Mutating a nanobody against a Bacteroidota adhesin head protein

The target was an auto-transporter adhesin head GIN domain-containing protein from Bacteroidota, possibly just one domain of it: MKKIILFLLITLNIGFIYGQTDGVSIIINNNKDIIETELNKTITFYIKGLSVSEIDRFKSGLKQIQGIKLHFLTLTNQQLNVANGKIEMTKTYDKKQLITFLGKYNIKEIVINGKPKTVKDFFYKKENGQLITK

The starting nanobody was: EVQLVESGGGLVQAGGSLRLSCAASGRTFSDYEFGWFRQAPGKERTFVARIGTGGSSTYYADSVKGRFTISRDNAKNTVYLQMNSLKPEDTAIYYCAAEGKYSVNPEYAYWGQGTQVTVSS

This is the structural model for those sequences.
């Protein structure tokens, strides 16, 4: 009986704790920062909204994704929580693992030339108004 | 265009408190991050505090950590600076500034007129 009551109180408070969080954005200032060849895709980007400790974990996590090579990820503005990075992706990289990983860090959008896309819209093509996830 | 108007400045004795407000209008408030800056007479303008779009990401200059608190109320389109344990060295004109949430460099394209804070010894 006490365990059930405590569990219900914890679940109610969890919703209140998560009510106001800052989002994390990946920012690509120029389409030239996306370089795609027949063999790979390379993206130079900024990531905004990660703390210093989260940047280290993000770096380590990126290195574990199949088909992803992290060239660098370096804090460039501590006041704005901005890091600059470059990744390389093979044509067979684990897209689902990457998208899941980005979601773990509350990354909801990728901004290209000031225009936001959802993470899914960036990685998946649309056909007849529907995402092609395969 | 974003228009910023500060209020709440004044004269206060050392050890006292003031709460500054910055009312924002003209564009969607939630698209912006905000900062407070201050400028003492004859000195360069310096950073005080910054708050992210959701209100949970904050950053403070070392000189004000533990004494000042930045907050925002997205429903009222207002940013606050709670200043406690004020010192004569905190005497300055305080400015509110706005920056787009996707900026990767501190550009702060929009500034308020400033509000004077004077801390007497």
């Amino acid at each position: 009986m006490k365990k059930i009551i405590l569990f219900l109180l914890i679940t109610l408070n969890i919703g209140f704790i998560y009510g106001q969080t800052d989002g994390v954005s990946i920012i690509i200032n120029n389409n030239k920062d996306i370089i795609e060849t027949e063999l790979n895709k390379t993206i130079t980007f900024y990531i905004k909204g990660l703390s210093v400790s989260e940047i280290d974990r993000f770096k380590s996590g990126l290195k574990q994704i199949q088909g992803i090579k992290l060239h660098f990820l370096t804090l460039t503005n501590q006041q704005l929580n901005v890091a600059n990075g470059k990744i390389e992706m093979t044509k067979t990289y684990d897209k689902k693992q990457l998208i899941t990983f980005l979601g773990k860090y509350n990354i909801k959008e990728i901004v290209i030339n000031g225009k936001p896309k959802t993470v899914k819209d960036f990685f998946y093509k649309k056909e007849n108004g529907q995402l092609i996830t395969k | 265009e974003v228009q910023l108007v500060e209020s709440g400045g004044g004269l206060v004795q050392a050890g006292g408190s003031l709460r500054l407000s910055c009312a924002a209008s003209g564009r969607t408030f939630s698209d912006y991050e905000f900062g407070w800056f201050r400028q003492a007479p004859g000195k360069e303008r310096t950073f005080v505090a910054r708050i992210g779009t959701g209100g949970s990401s904050t950053y403070y200059a070392d000189s004000v950590k533990g004494r000042f608190t930045i907050s925002r109320d997205n429903a009222k389109n207002t940013v606050y600076l709670q200043m406690n344990s004020l010192k004569p060295e905190d005497t300055a004109i305080y400015y509110c500034a706005a920056e787009g949430k996707y900026s990767v460099n501190p550009e702060y394209a929009y500034w308020g007129q400033g509000t004077q804070v004077t801390v007497s010894s």

The site included a target loop around D22, a helix carrying Q78, Q79 and L80, and strands bearing I27, Y46, K48, V82, E109 and V111. The nanobody's CDR2 met the loop and helix, its CDR3 lay across the strands, and E33 in its CDR1 formed a salt bridge with target K48. Numbering runs sequentially along each chain, without an antibody scheme. The structures and the effect of every mutation were inferred from computer predictions, not measured.

The first step, G52P/Y59L in CDR2, ranked lower than the start. Proline pressed against target D22, but leucine hardly reached target Q78 and Q79, where the tyrosine ring had rested. Losing that broad surface may have hurt, although the two mutations were not separated.

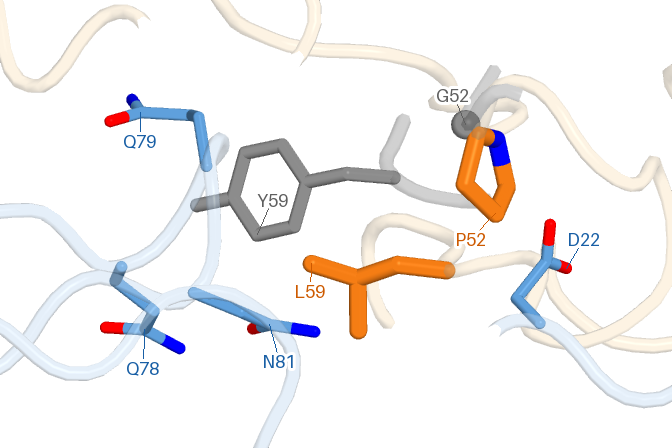
G52P/Y59L beside target D22, Q78 and Q79, with old side chains gray, new ones orange and target residues blue. Each close-up shows one of several predicted models, with close polar atoms joined by dashes; the discussion ignores those that don't recur across predictions.

With T53P/Y108W, predicted affinity rose, making this the best design so far. Binder position 53 only grazed target D22 either way. In CDR3, tyrosine had scarcely reached the helix, whereas tryptophan hydrogen-bonded to target Q79 and covered L80. An indole offers both an NH donor and a wide nonpolar face, which plausibly suited that pair.

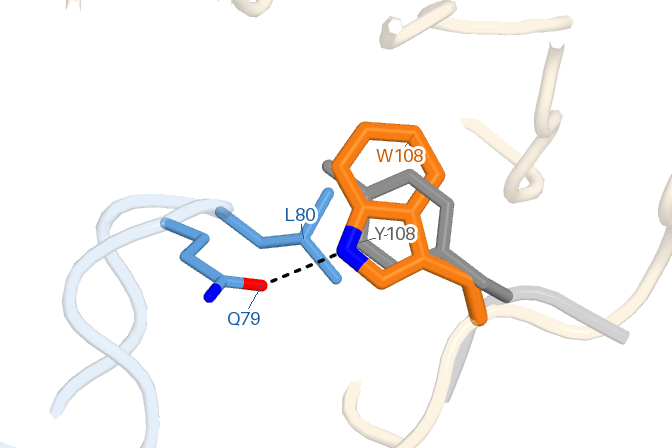
Y108W near target Q79 and L80, with the old binder laid onto the new pose.

Next, S57D/Y59N ranked lower. Aspartate kept serine's contacts with target D22, though it put two acidic groups close together. Asparagine lost tyrosine's hydrogen bond and packing with target Q78. Either change could have been responsible.

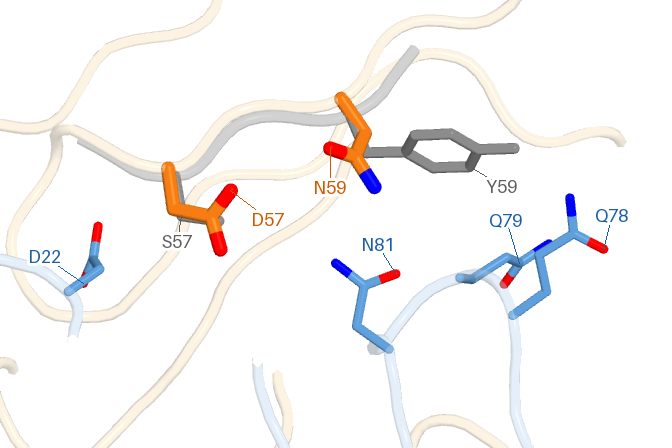
S57D/Y59N with target D22, Q78 and Q79.

P53K/Y59N/K101W sent predicted affinity far down. The nanobody could no longer be placed reliably, so there were no new contacts to interpret. Previously, binder Y59 had engaged target Q78, and the backbone of binder K101 had bonded to target K48.

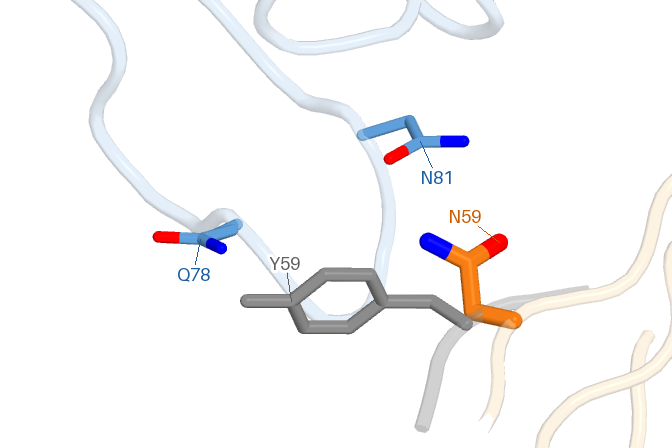
Y59N near target Q78 and N81.

The single CDR3 mutation Y102L ranked far lower. Tyrosine had hydrogen-bonded to target E109 and lain against E109, V111 and P116, and leucine kept only the V111 contact. This partly charged, partly nonpolar patch apparently needed more than hydrophobicity, and tyrosine supplied both a ring and a hydroxyl.

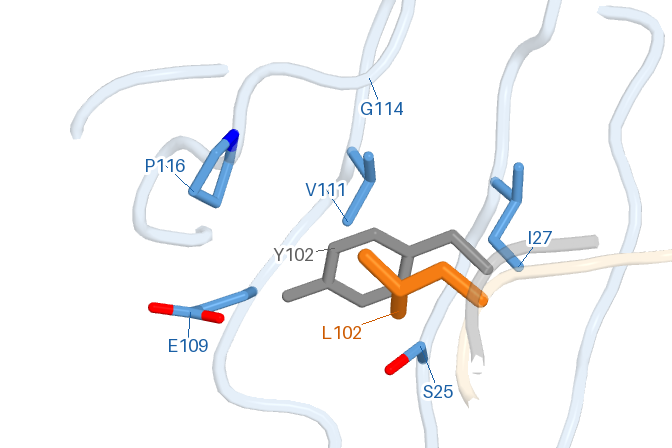
Y102L against target E109, V111 and P116.

Predicted affinity also fell steeply with G54T/V104H/N105Y. Threonine added hydrogen bonds to the target loop, while tyrosine merely brushed target N29. Valine had sat against target I27, Y46 and V82; histidine lost V82 and bonded to N29. A polar ring in that hydrophobic patch may have cost more than the new bonds returned.

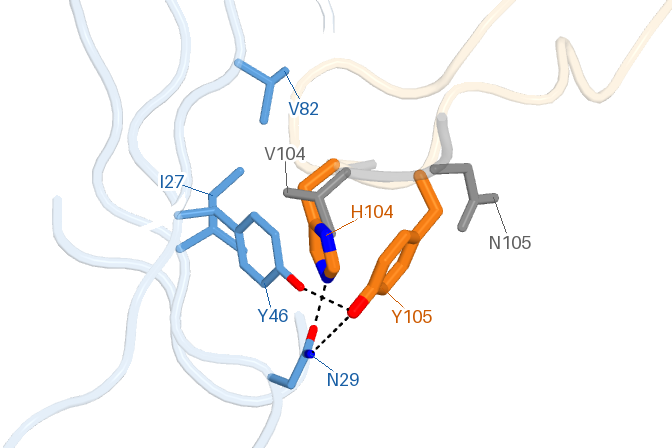
V104H/N105Y among target I27, N29, Y46 and V82.

S30D/G54R/N105G ranked higher and was carried forward. Arginine kept glycine's backbone bond to target D22, lay along target Q20, T21 and D22, and bonded to the backbone of target G19. Before and after, binder position 30 in CDR1 had no lasting contact, and 105 only skimmed target N77 and L80. The extra loop coverage was a possible cause, but this step did not isolate it.

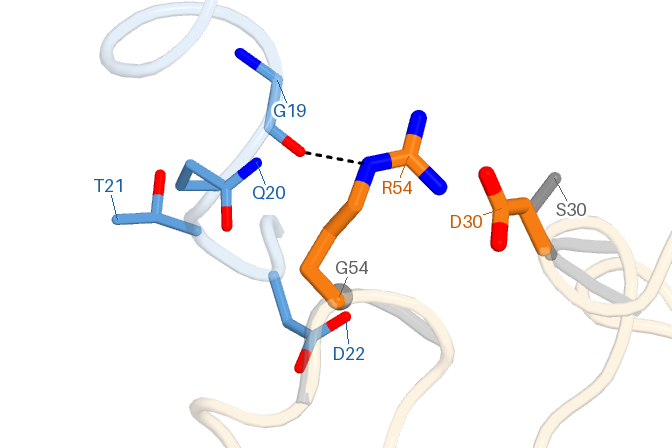
G54R/S30D, with target G19, Q20, T21 and D22.

After G55S/S56K/Y102S, predicted affinity dropped sharply, and the binding geometry became uncertain. The step had replaced two CDR2 residues that bonded to target D22, along with the tyrosine at target E109. Given Y102L, losing that tyrosine might have been enough.

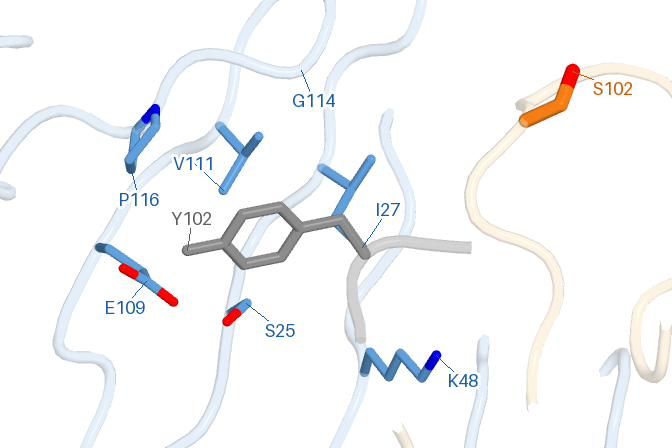
Y102S near target E109, V111 and P116, with the variant laid onto the earlier design's pose.

G100Y in CDR3 left the ranking essentially unchanged and was not kept. Both residues bonded to target K48 through the backbone, and the added ring found no partner on the target.

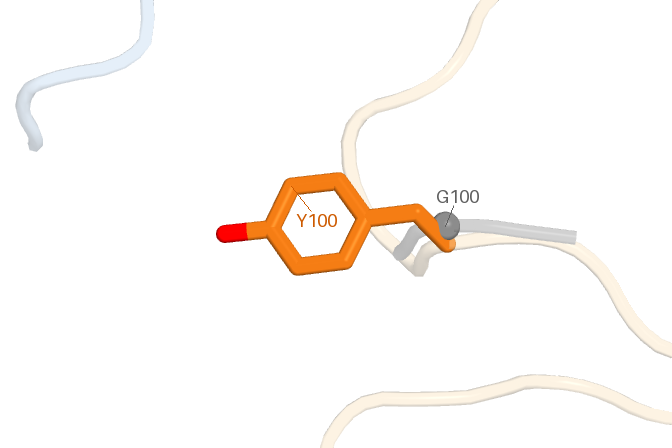
G100Y, with no target residue close enough to be drawn.

S56G lowered predicted affinity. Serine had touched target T21 and hydrogen-bonded to both the backbone and side chain of D22, while glycine retained only a bond from its own backbone. Binder R54 and G55 lost loop contacts too, suggesting that the serine helped organize this CDR2 turn.

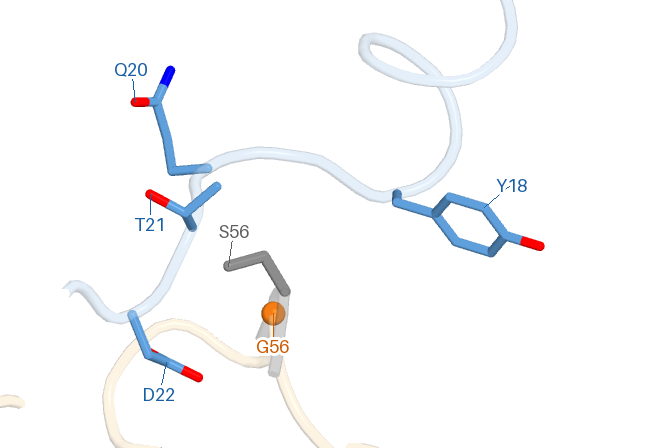
S56G beside target Q20, T21 and D22.

The CDR3 pair S103K/V104I ranked far lower and gave no dependable placement on the target. Serine's backbone had bonded to target K48, and valine had occupied the hydrophobic patch. A second lysine near target K48, or crowding by isoleucine, could have upset the fit, but both explanations were speculative.

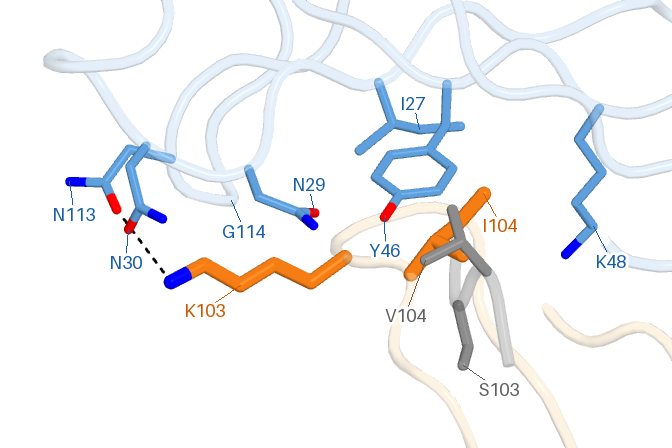
S103K/V104I near target I27, Y46 and K48.

E99T raised predicted affinity and became part of the best design so far. Both side chains at this CDR3 position rested on target L80, where a small, neutral threonine was probably a better neighbor than a carboxylate. Elsewhere, the backbone of binder G105 gained a hydrogen bond to target N77, and binder E33 lost its packing against target L80.

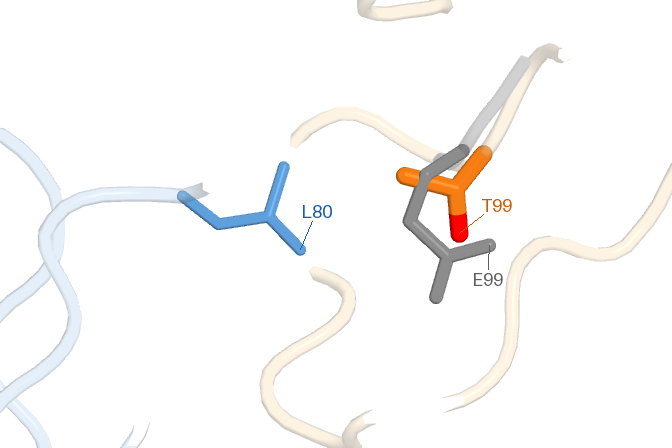
E99T next to target L80.

Back in CDR2, P53R ranked lower. Proline had made little contact, and arginine gained a backbone bond to target D22, but binder R54 came away from target T21. Proline's rigidity may have been worth more than the added bond.

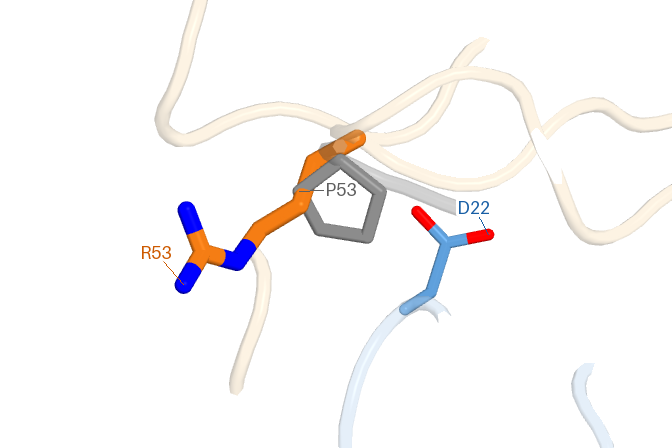
P53R beside target D22.

G52Y produced a large fall in predicted affinity. Glycine had only brushed target D22, whereas tyrosine packed against target D22 and G49 and bonded to the backbones of G49 and L80. Meanwhile, binder S57 lost its hold on target D22, so the added bulk seemed to displace part of CDR2.

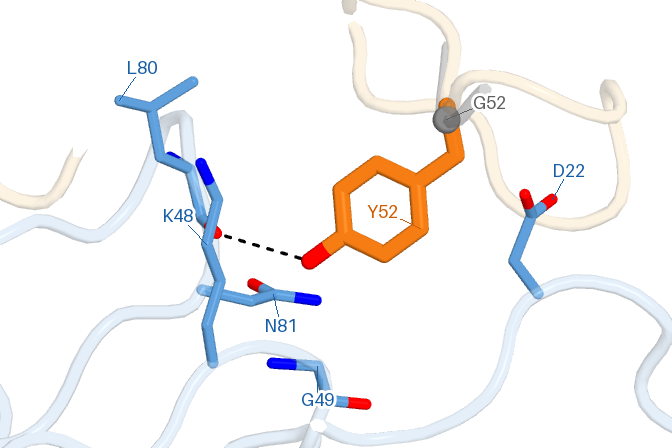
G52Y among target D22, G49 and L80.

With R54F, predicted affinity held about level, and arginine stayed. Phenylalanine covered the same target residues, Q20, T21 and D22, and kept the backbone bond. That suggested the positive charge was dispensable here.

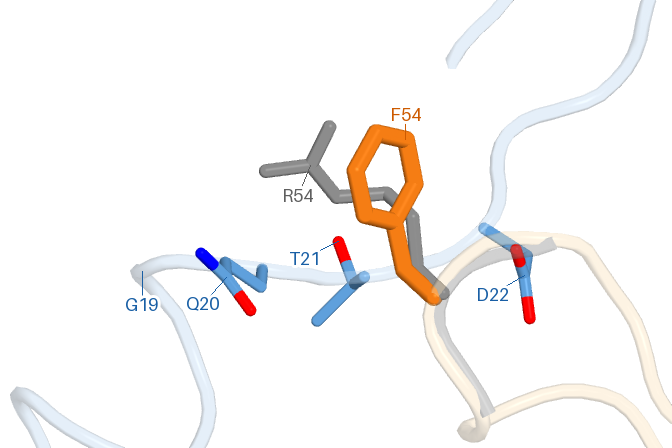
R54F along target Q20, T21 and D22.

P53T/R54G/P106I, which restored two starting residues, ranked lower. Threonine gained hydrogen bonds to target D22, but glycine gave up arginine's packing along the loop, and binder S56 lost touch with target T21. Binder position 106 stayed at the fringe of target N77. The result was consistent with loop coverage mattering, though no one mutation could be blamed.

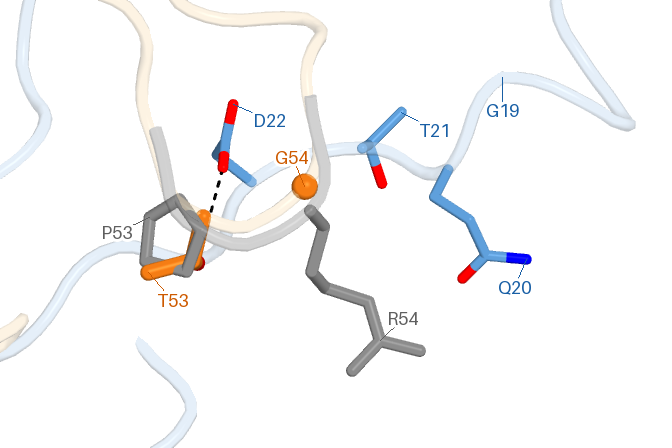
P53T/R54G with target Q20, T21 and D22.

The reversion W108Y lowered predicted affinity. Tyrosine still lay against target L80 but made no hydrogen bond to Q79, and the bond from binder G105 to target N77 disappeared as well. This isolated a benefit of tryptophan, which had first arrived together with T53P.

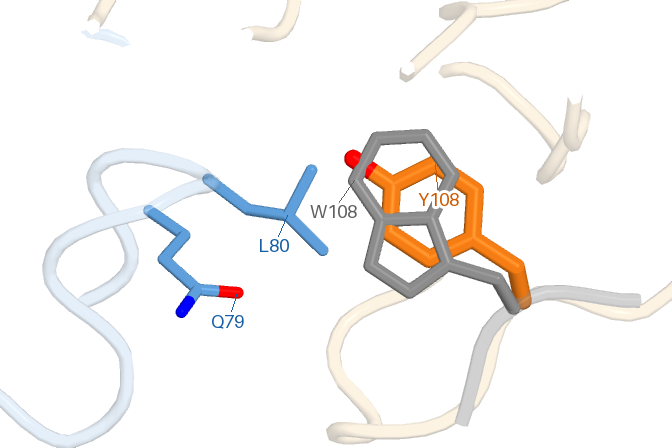
W108Y beside target Q79 and L80.

The best design overall carried S30D/T53P/G54R/E99T/N105G/Y108W. It ranked far higher than the start, and its interface was predicted with confidence. Its sequence was: EVQLVESGGGLVQAGGSLRLSCAASGRTFDDYEFGWFRQAPGKERTFVARIGPRGSSTYYADSVKGRFTISRDNAKNTVYLQMNSLKPEDTAIYYCAATGKYSVGPEWAYWGQGTQVTVSS

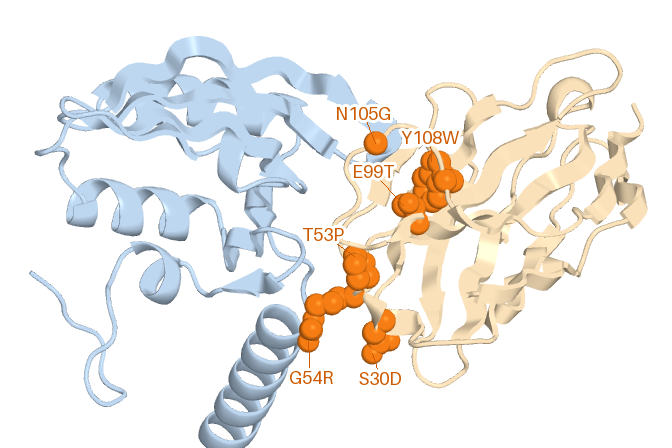
The final complex, with the target pale blue, the binder pale orange and side chains that differ from the start as orange spheres.

At the target's D22 loop, the predictions favored a CDR2 turn rich in backbone hydrogen bonds, with glycine at 52, proline at 53, serine at 56 and a large side chain at 54, where arginine and phenylalanine served about equally. At the target helix, they favored binder W108 spanning target Q79 and L80, and a small, neutral T99. Binder Y59 probably belonged there too, although it was never changed alone.

On the strands, the predictions favored binder Y102 for its ring and its bond to target E109, and probably a compact hydrophobic V104. Target K48 was held by the CDR3 backbone and binder E33, while binder F47 and R50 contacted the helix; those three side chains were never varied. The predictions argued against bulk at binder position 52, against removing the serine at 56 or tyrosine at 102, and against adding hydrogen bonds at the expense of contacts that neighboring residues already made.